Client: What surface does this minibinder cover on the FdxN element excision controlling factor protein from Bacteroidota?

Target: MSEKRERYRQILLDLLQQWAAYTPVNLSEAEGQIIADLQRDHFQLVRLGWQGDAFVHNTVFHFDIKEDGKIWIQANWTDTDIAADLVSRGVEKNDIVLGFQPPRYRPYTGYATA

Starting binder: MSHFNFFERFDFYDPEDRYKLQILQSLAISLLKRILKLKNPEKLIEELEEKAESVDPDNIDEAFEDFEEIIEAIEKEEEKEQ

Computed backbone of the complex, before any changes:
């Protein structure tokens, strides 16, 4: 396991912990849960709970670290530019893929295409 | 800029439409970042904003064509500035 991969793993966990502690005003009864497979490097933040008569159960973030050490952003259901946040935390732009983007649009993102 | 949501006005639960809007929102932010690097970004910022505001909730697929036109316009301006 490379030192860079371990750094990226810790960056993702720190980011997810920060977001899990945040409670949106309109989701006072919903909680953030971190679900991570550290053996395969799959990382999610899920928000769940009742808001009025609606049950909220949504992925907030889904990140993978692939075998080549790149971070794939598979889901981002916030209005935050989470790829830019990863860069500010020390992730290299060429190590980020916007996995939710169709491959044809990835060249325009400024991140890696794969 | 990281808090700007071009499509905040939409409120629906169709999963396919949600994924399309996620793609468009992320693409709009990426394009805005590229436009801001141009010497004269103002016209393309206005065009991007107009395309985003005109997205029809009953025909989201048309927005992809509009955004591809913005991509082409950005590429032409970038080539002129090289």
């Amino acid at each position: 396991m490379s030192e860079k991969r371990e750094r990226y793993r810790q960056i993702l966990l720190d980011l997810l912990q920060q977001w899990a502690a945040y409670t949106p005003v309109n989701l006072s009864e919903a909680e953030g849960q971190i679900i991570a497979d550290l053996q395969r490097d799959h990382f999610q933040l899920v928000r769940l709970g009742w808001q009025g008569d609606a049950f909220v159960h949504n992925t907030v973030f889904h990140f993978d670290i692939k075998e080549d050490g790149k971070i794939w952003i598979q889901a981002n259901w916030t209005d935050t530019d989470i790829a830019a946040d990863l860069v500010s935390r020390g992730v290299e732009k060429n190590d980020i893929v916007l996995g939710f983007q169709p491959p044809r649009y990835r060249p325009y993102t400024g991140y890696a295409t794969a | 800029m990281s808090h700007f949501n071009f499509f905040e006005r939409f409120d629906f639960y169709d999963p396919e439409d949600r994924y399309k809007l996620q793609i468009l929102q992320s693409l709009a932010i990426s394009l805005l970042k590229r436009i801001l690097k141009l010497k004269n970004p103002e016209k393309l910022i206005e065009e991007l904003e107009e395309k985003a505001e005109s997205v029809d909730p009953d025909n989201i697929d048309e927005a992809f064509e509009d955004f591809e036109e913005i991509i082409e316009a950005i590429e032409k301006e970038e080539e002129k500035e090289q």

Consultant: An aromatic stretch of target residues Trp77, Phe100, Tyr105 and Tyr108, accompanied by charged Asp79, Asp81 and Arg104. Binder helices 1 and 3 supply most contacts. All structures and binding effects here are computed, not measured. Each design is compared with the parent sequence, the best so far.

Client: In helix 1, Ile23 touches target Gln101, Pro102 and Tyr105, while Ile29 grazes target Asp81. What is the expected outcome of I23L/I29K?

Consultant: Likely greatly impaired, with no reliable bound arrangement. Isoleucine's branching may matter, but either replacement could be responsible.

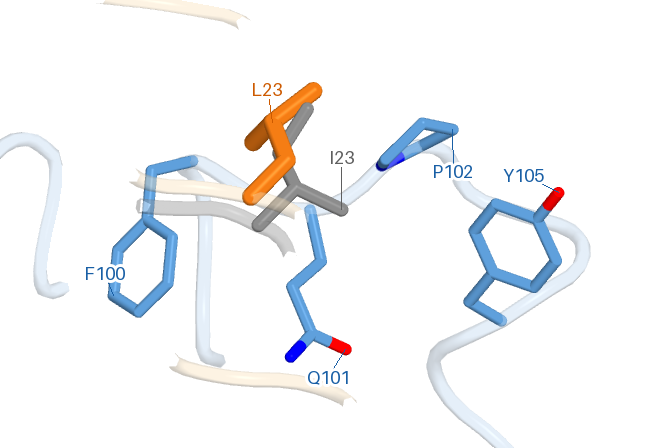
I23L beside target Phe100, Gln101, Pro102 and Tyr105, with the old side chain gray, the new orange and target residues blue. Dashes in these pictures mark polar contacts in a single prediction; the text follows the consensus of the predictions, so the two can differ.

Client: Binder Arg34 skims target Pro107 and Tyr108. In helix 3, Phe64 and Glu68 lie against target Tyr105, with Glu68 also salt-bridging target Arg104. What affinity change is expected for R34Y/F64L/E68S?

Consultant: A large decrease. No dependable complex emerges, perhaps because a ring and a charge vanish together.

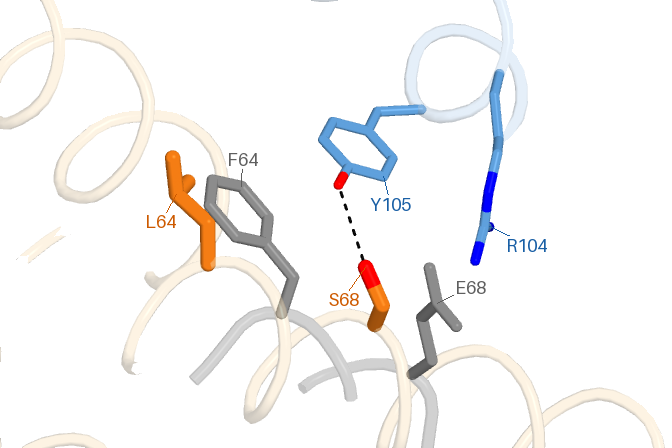
E68S and F64L beside target Arg104 and Tyr105.

Client: Ser26 in helix 1 touches target Phe100 and hydrogen-bonds to Gln101; Glu75 in helix 3 grazes target Tyr108. Is weaker or stronger binding predicted for S26V/E75Q?

Consultant: Weaker binding is predicted. Gln75 gains a hydrogen bond to Tyr108, but Val26 can only pack against Phe100 and Gln101, suggesting that serine's hydroxyl is useful.

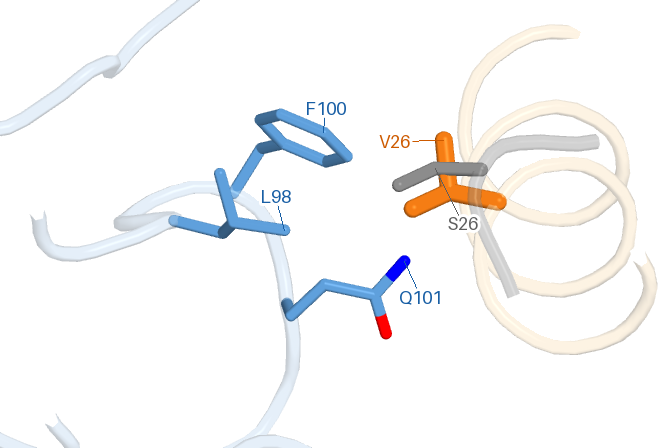
S26V beside target Leu98, Phe100 and Gln101.

Client: Binder Gln22 hydrogen-bonds to target Asn76's backbone and touches Trp77 and Phe100. Binder Glu68 engages target Arg104 and Tyr105, and binder Ile71 meets Tyr108. Is predicted binding preserved in Q22W/E68Y/I71M?

Consultant: No, predicted binding falls sharply, leaving no trustworthy placement. The bulky rings may crowd the interface.

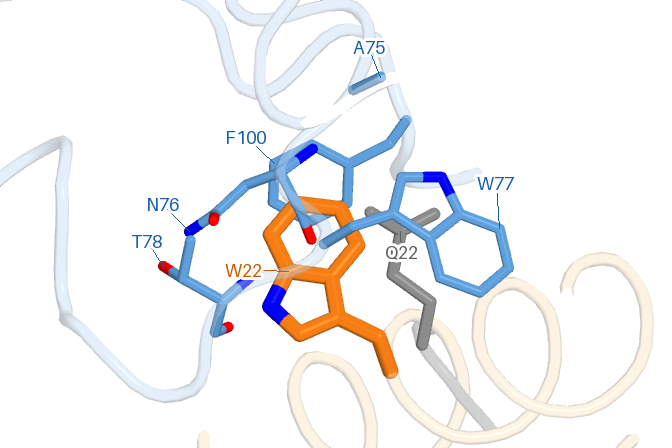
Q22W beside target Asn76, Trp77 and Phe100.

Client: D17I/Q22M changes helix 1's Asp17, which lacks steady contact, and Gln22, bonded to target Asn76. Is it expected to be a better binder?

Consultant: Yes, it is predicted to be better and becomes the parent sequence. Met22 nestles against target Ala75, Asn76, Trp77 and Phe100. Flexible, nonpolar packing plausibly outweighs the lost hydrogen bond, although Ile17 could contribute without contact.

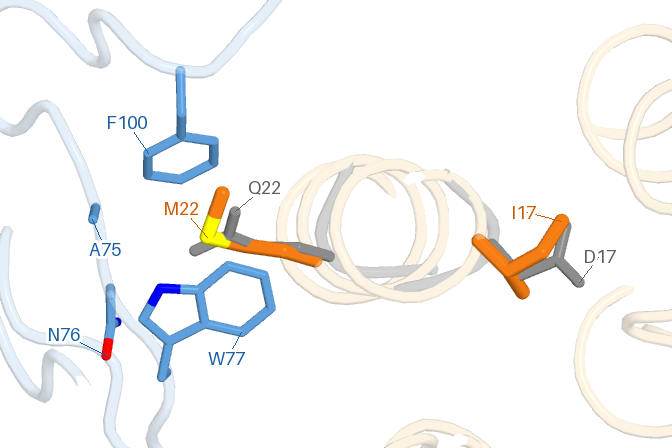
Q22M and D17I, with target Ala75, Asn76, Trp77 and Phe100.

Client: Binder loop residue Phe7 rests on target Trp77 and Thr78, and binder Glu68 bonds to Arg104 and Tyr105. What is the outlook for F7H/E68L?

Consultant: Likely severely impaired. His7 keeps only Trp77, Leu68 merely packs against Tyr105, and binder Met22 and Leu27 lose contacts. Like charges also approach across the interface, probably adding to the cost.

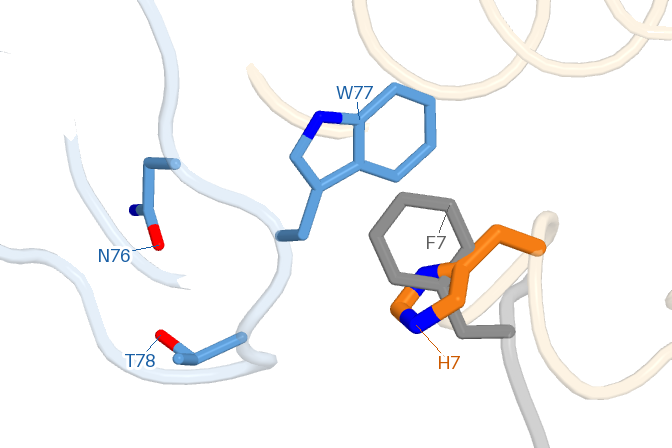
F7H beside target Asn76, Trp77 and Thr78.

Client: Neither His3 in the binder's loop nor Ser54 in helix 2 steadily touches the target. What affinity change is expected for H3I/S54K?

Consultant: None to speak of, so the parent sequence stays. Neither replacement makes steady contact, though binder Glu8 nears the similarly charged target Asp79.

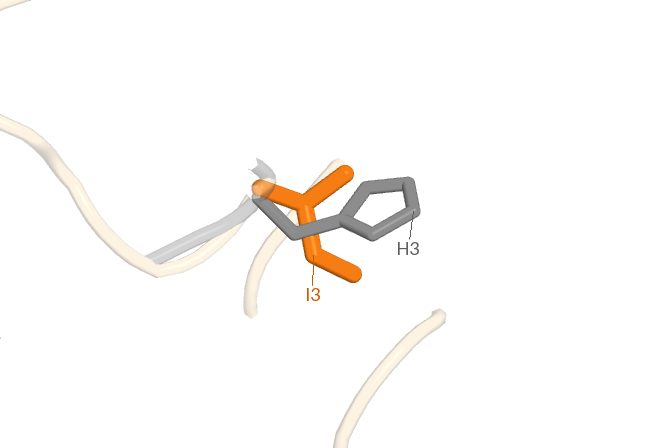
H3I, with no target residue close enough to draw.

Client: Binder Ser26 hydrogen-bonds to target Gln101, and binder Glu75 now does so to Tyr108. Is weaker or stronger binding expected from S26N/E75W?

Consultant: Weaker, by prediction. Trp75 keeps the Tyr108 contacts, while Asn26 bonds to target Asn76 instead. Despite contacts gained elsewhere, the Gln101 bond may be hard to replace.

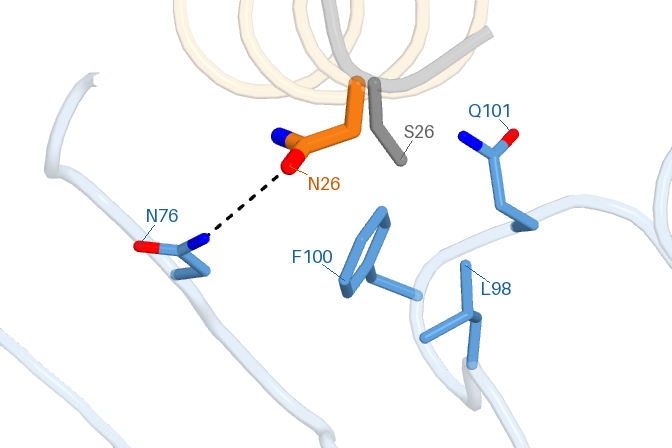
S26N beside target Asn76, Phe100 and Gln101.

Client: Binder Arg18 leans on target Trp77, and binder Leu27 and Phe64 on Tyr105. Is modelled binding preserved in R18E/L27F/F64M?

Consultant: No, it is predicted to be greatly reduced. Those contacts persist and Phe27 reaches target Tyr108, but binder Arg34, Ile71 and Glu75 lose contacts with the two tyrosines. The new ring may displace its neighbors.

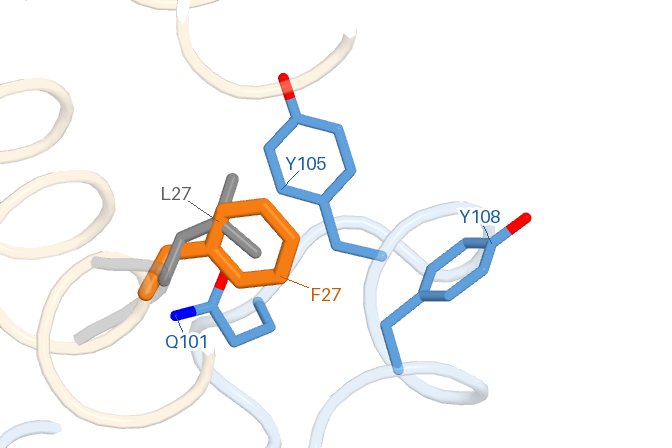
L27F beside target Gln101, Tyr105 and Tyr108.

Client: Along helix 3, Phe64 touches target Tyr105, Glu75 touches target Tyr108, and Ile71 touches both. Is F64I/I71V/E75P predicted to be a better binder?

Consultant: No, it is modelled as far poorer. Ile64 hardly reaches Tyr105, Val71 keeps only Tyr108, and Pro75 loses contact. Smaller side chains probably uncover Tyr105, and proline may disrupt the helix.

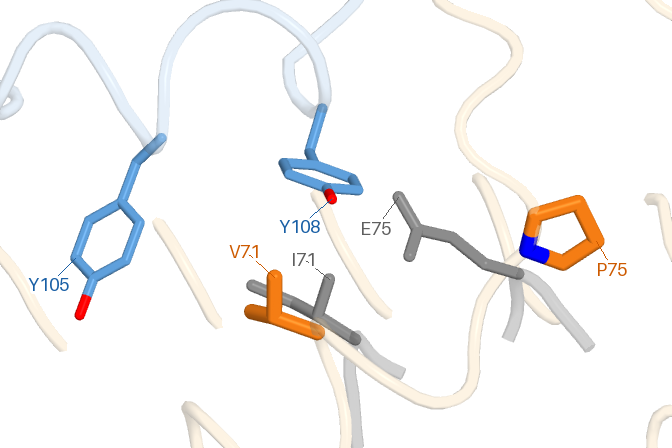
I71V and E75P beside target Tyr105 and Tyr108.

Client: In helix 1, Ile29 brushes target Asp81, and Ser30 brushes target Tyr108 and Thr109. What outcome is expected for I29V/S30Y?

Consultant: Likely greatly impaired. Val29 changes little, while Tyr30 hydrogen-bonds to Asp81 and packs against target Leu98, Thr109 and Tyr111. These gains don't explain the result, but binder Met22 loses target Ala75, so added bulk may shift the helix.

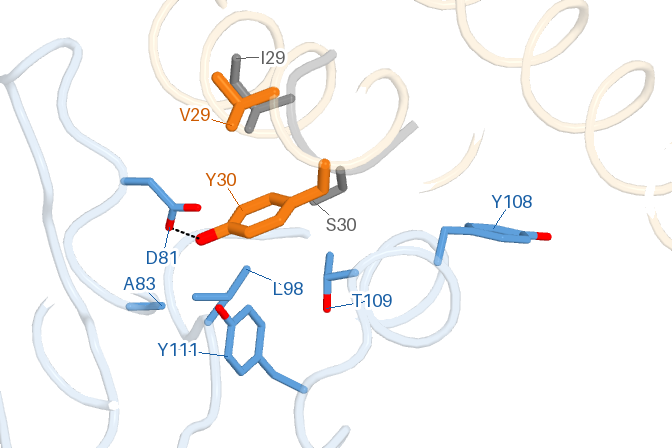
S30Y and I29V beside target Asp81, Leu98, Thr109 and Tyr111.

Client: Binder loop residue Asn5 hydrogen-bonds to target Asp79, and binder Ile23 covers Pro102 and Tyr105. What affinity change is expected for N5D/I23E?

Consultant: A large decrease, without a credible complex. Asp5 may repel Asp79, and burying charged Glu23 against rings is probably costly.

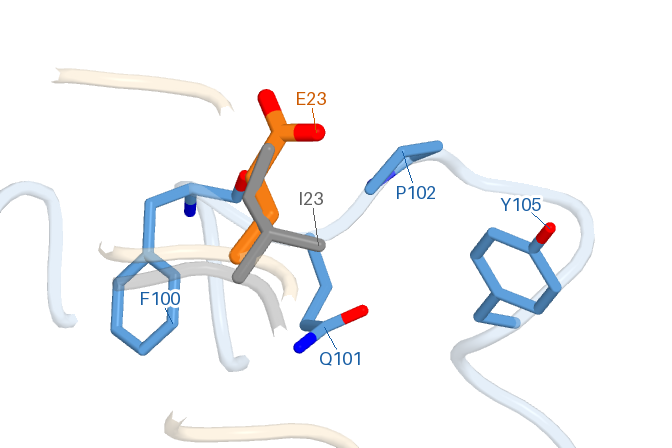
I23E beside target Gln101, Pro102 and Tyr105.

Client: Binder Met22 lies against target Ala75, Asn76, Trp77 and Phe100, and binder Ile23 against Pro102 and Tyr105. Is weaker or stronger binding predicted for M22Q/I23A?

Consultant: Much weaker binding is expected. Gln22 regains its Asn76 bond, but Ala23 reaches only target Gln101, and binder Gln25 and Ser26 lose hydrogen bonds. Alanine seems too small here.

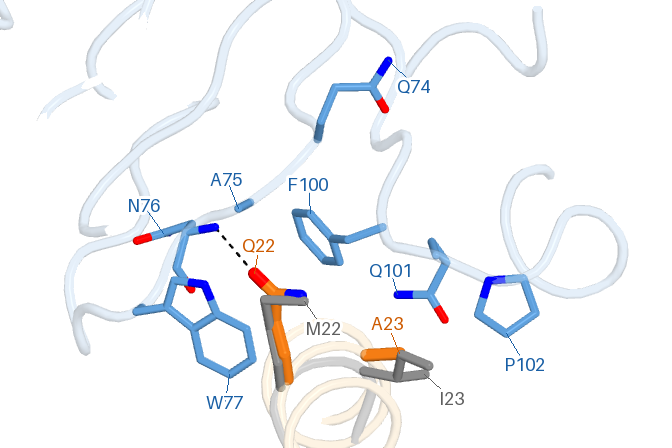
M22Q and I23A beside target Asn76, Trp77, Gln101 and Pro102.

Client: Binder Phe7 covers target Trp77 and Thr78, while binder Ser30 skims Tyr108 and Thr109. Is modelled binding preserved in F7L/S30T?

Consultant: No, predicted binding is reduced. Thr30 still only skims, and some packing elsewhere disappears. Leu7 loses Thr78, as histidine did, suggesting that phenylalanine's reach matters.

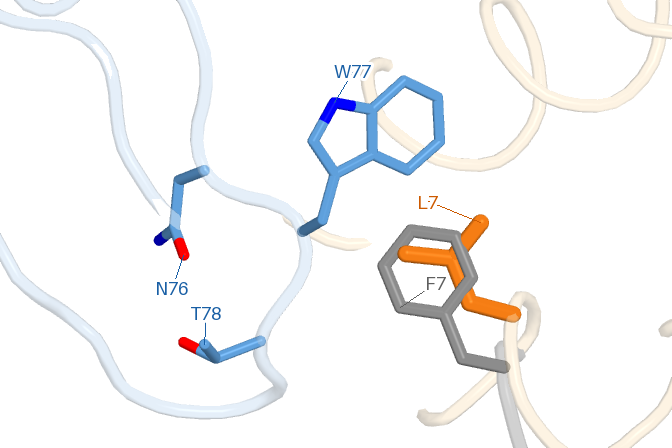
F7L beside target Asn76, Trp77 and Thr78.

Client: Binder Ile29 grazes target Asp81, and binder Phe64 rests on Tyr105. Is I29F/F64H expected to be a better binder?

Consultant: No, it is predicted to be far poorer. Phe29 makes no steady contact, while His64 packs against Tyr105 and adds a hydrogen bond. That site may prefer a nonpolar ring, though the contacts don't settle it.

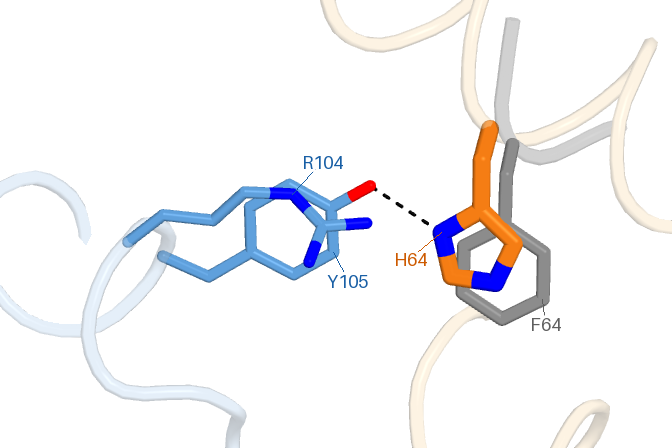
F64H beside target Arg104 and Tyr105.

Client: The binder's terminal Met1 lacks steady contact, while its Glu68 bonds to target Arg104 and Tyr105. What is the outlook for M1N/E68D?

Consultant: Likely improved, and this becomes the parent sequence. Asp68 keeps the salt bridge, hydrogen bond and packing; Asn1 stays free. A shorter acid may sacrifice less flexibility on binding, but the unchanged contacts offer no explanation.

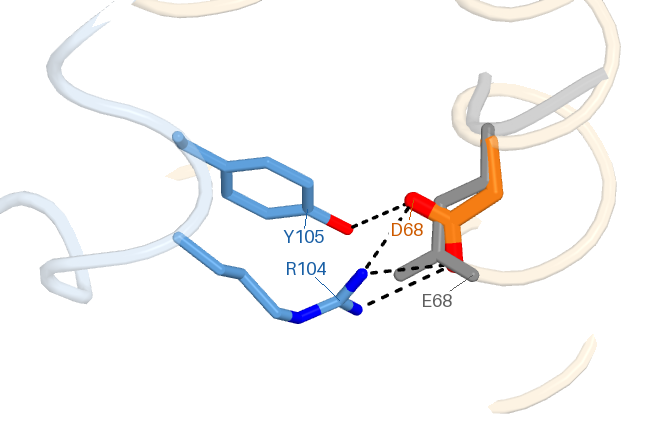
E68D beside target Arg104 and Tyr105.

Client: Binder Asn5 and Glu75 hydrogen-bond to target Asp79 and Tyr108 respectively; binder loop residue Phe12 lacks steady contact. What affinity change is expected for N5S/F12P/E75V?

Consultant: An increase, so all three are kept. Ser5 packs against Asp79, Pro12 stays free, and Val75 just brushes Tyr108. The backbones of binder Phe6, Phe7 and Glu8 now hydrogen-bond to Asp79. A loop cradling that carboxylate may explain the gain, though no replacement is isolated.

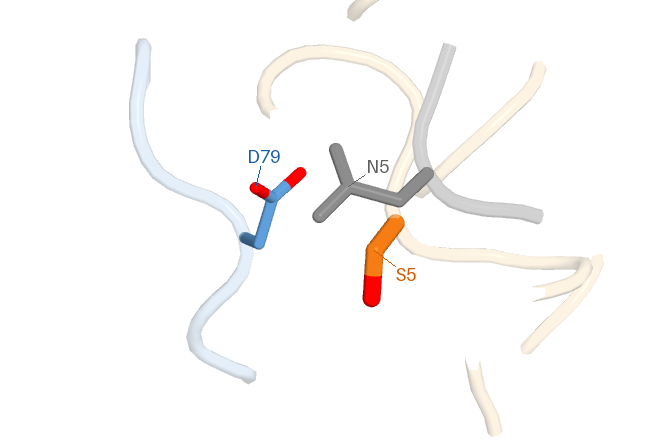
N5S beside target Asp79.

Client: Which design is best overall?

Consultant: That last one, carrying M1N/N5S/F12P/D17I/Q22M/E68D/E75V. It is predicted to bind far better than the start, with a confidently modelled interface.

Final binder: NSHFSFFERFDPYDPEIRYKLMILQSLAISLLKRILKLKNPEKLIEELEEKAESVDPDNIDEAFEDFDEIIEAIVKEEEKEQ

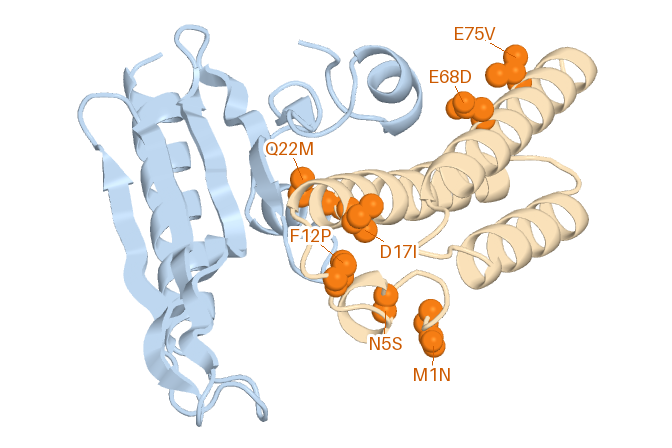
The final complex, with the target pale blue, the binder pale orange and side chains differing from the start as orange spheres.

Client: What does this target want from a binder?

Consultant: The predictions favor fitted nonpolar packing over its rings: binder Phe7 on target Trp77, Met22 on Trp77 and Phe100, Ile23 on Pro102 and Tyr105, Leu27 and Phe64 on Tyr105, and Ile71 on Tyr105 and Tyr108. They also favor binder loop backbone bonds to target Asp79, a small hydroxyl at binder position 26 for Gln101, and an acid at 68 for Tyr105. That acid's salt bridge to target Arg104 is not evident in the final complex, whereas binder Lys33 still pairs with target Asp81.

Because replacements come in groups, individual preferences remain inferences. Still, the predictions discourage replacing binder Ile23 or Phe64, removing the charge at 68, or enlarging Ser26 or Ser30, even when the larger side chain adds contacts.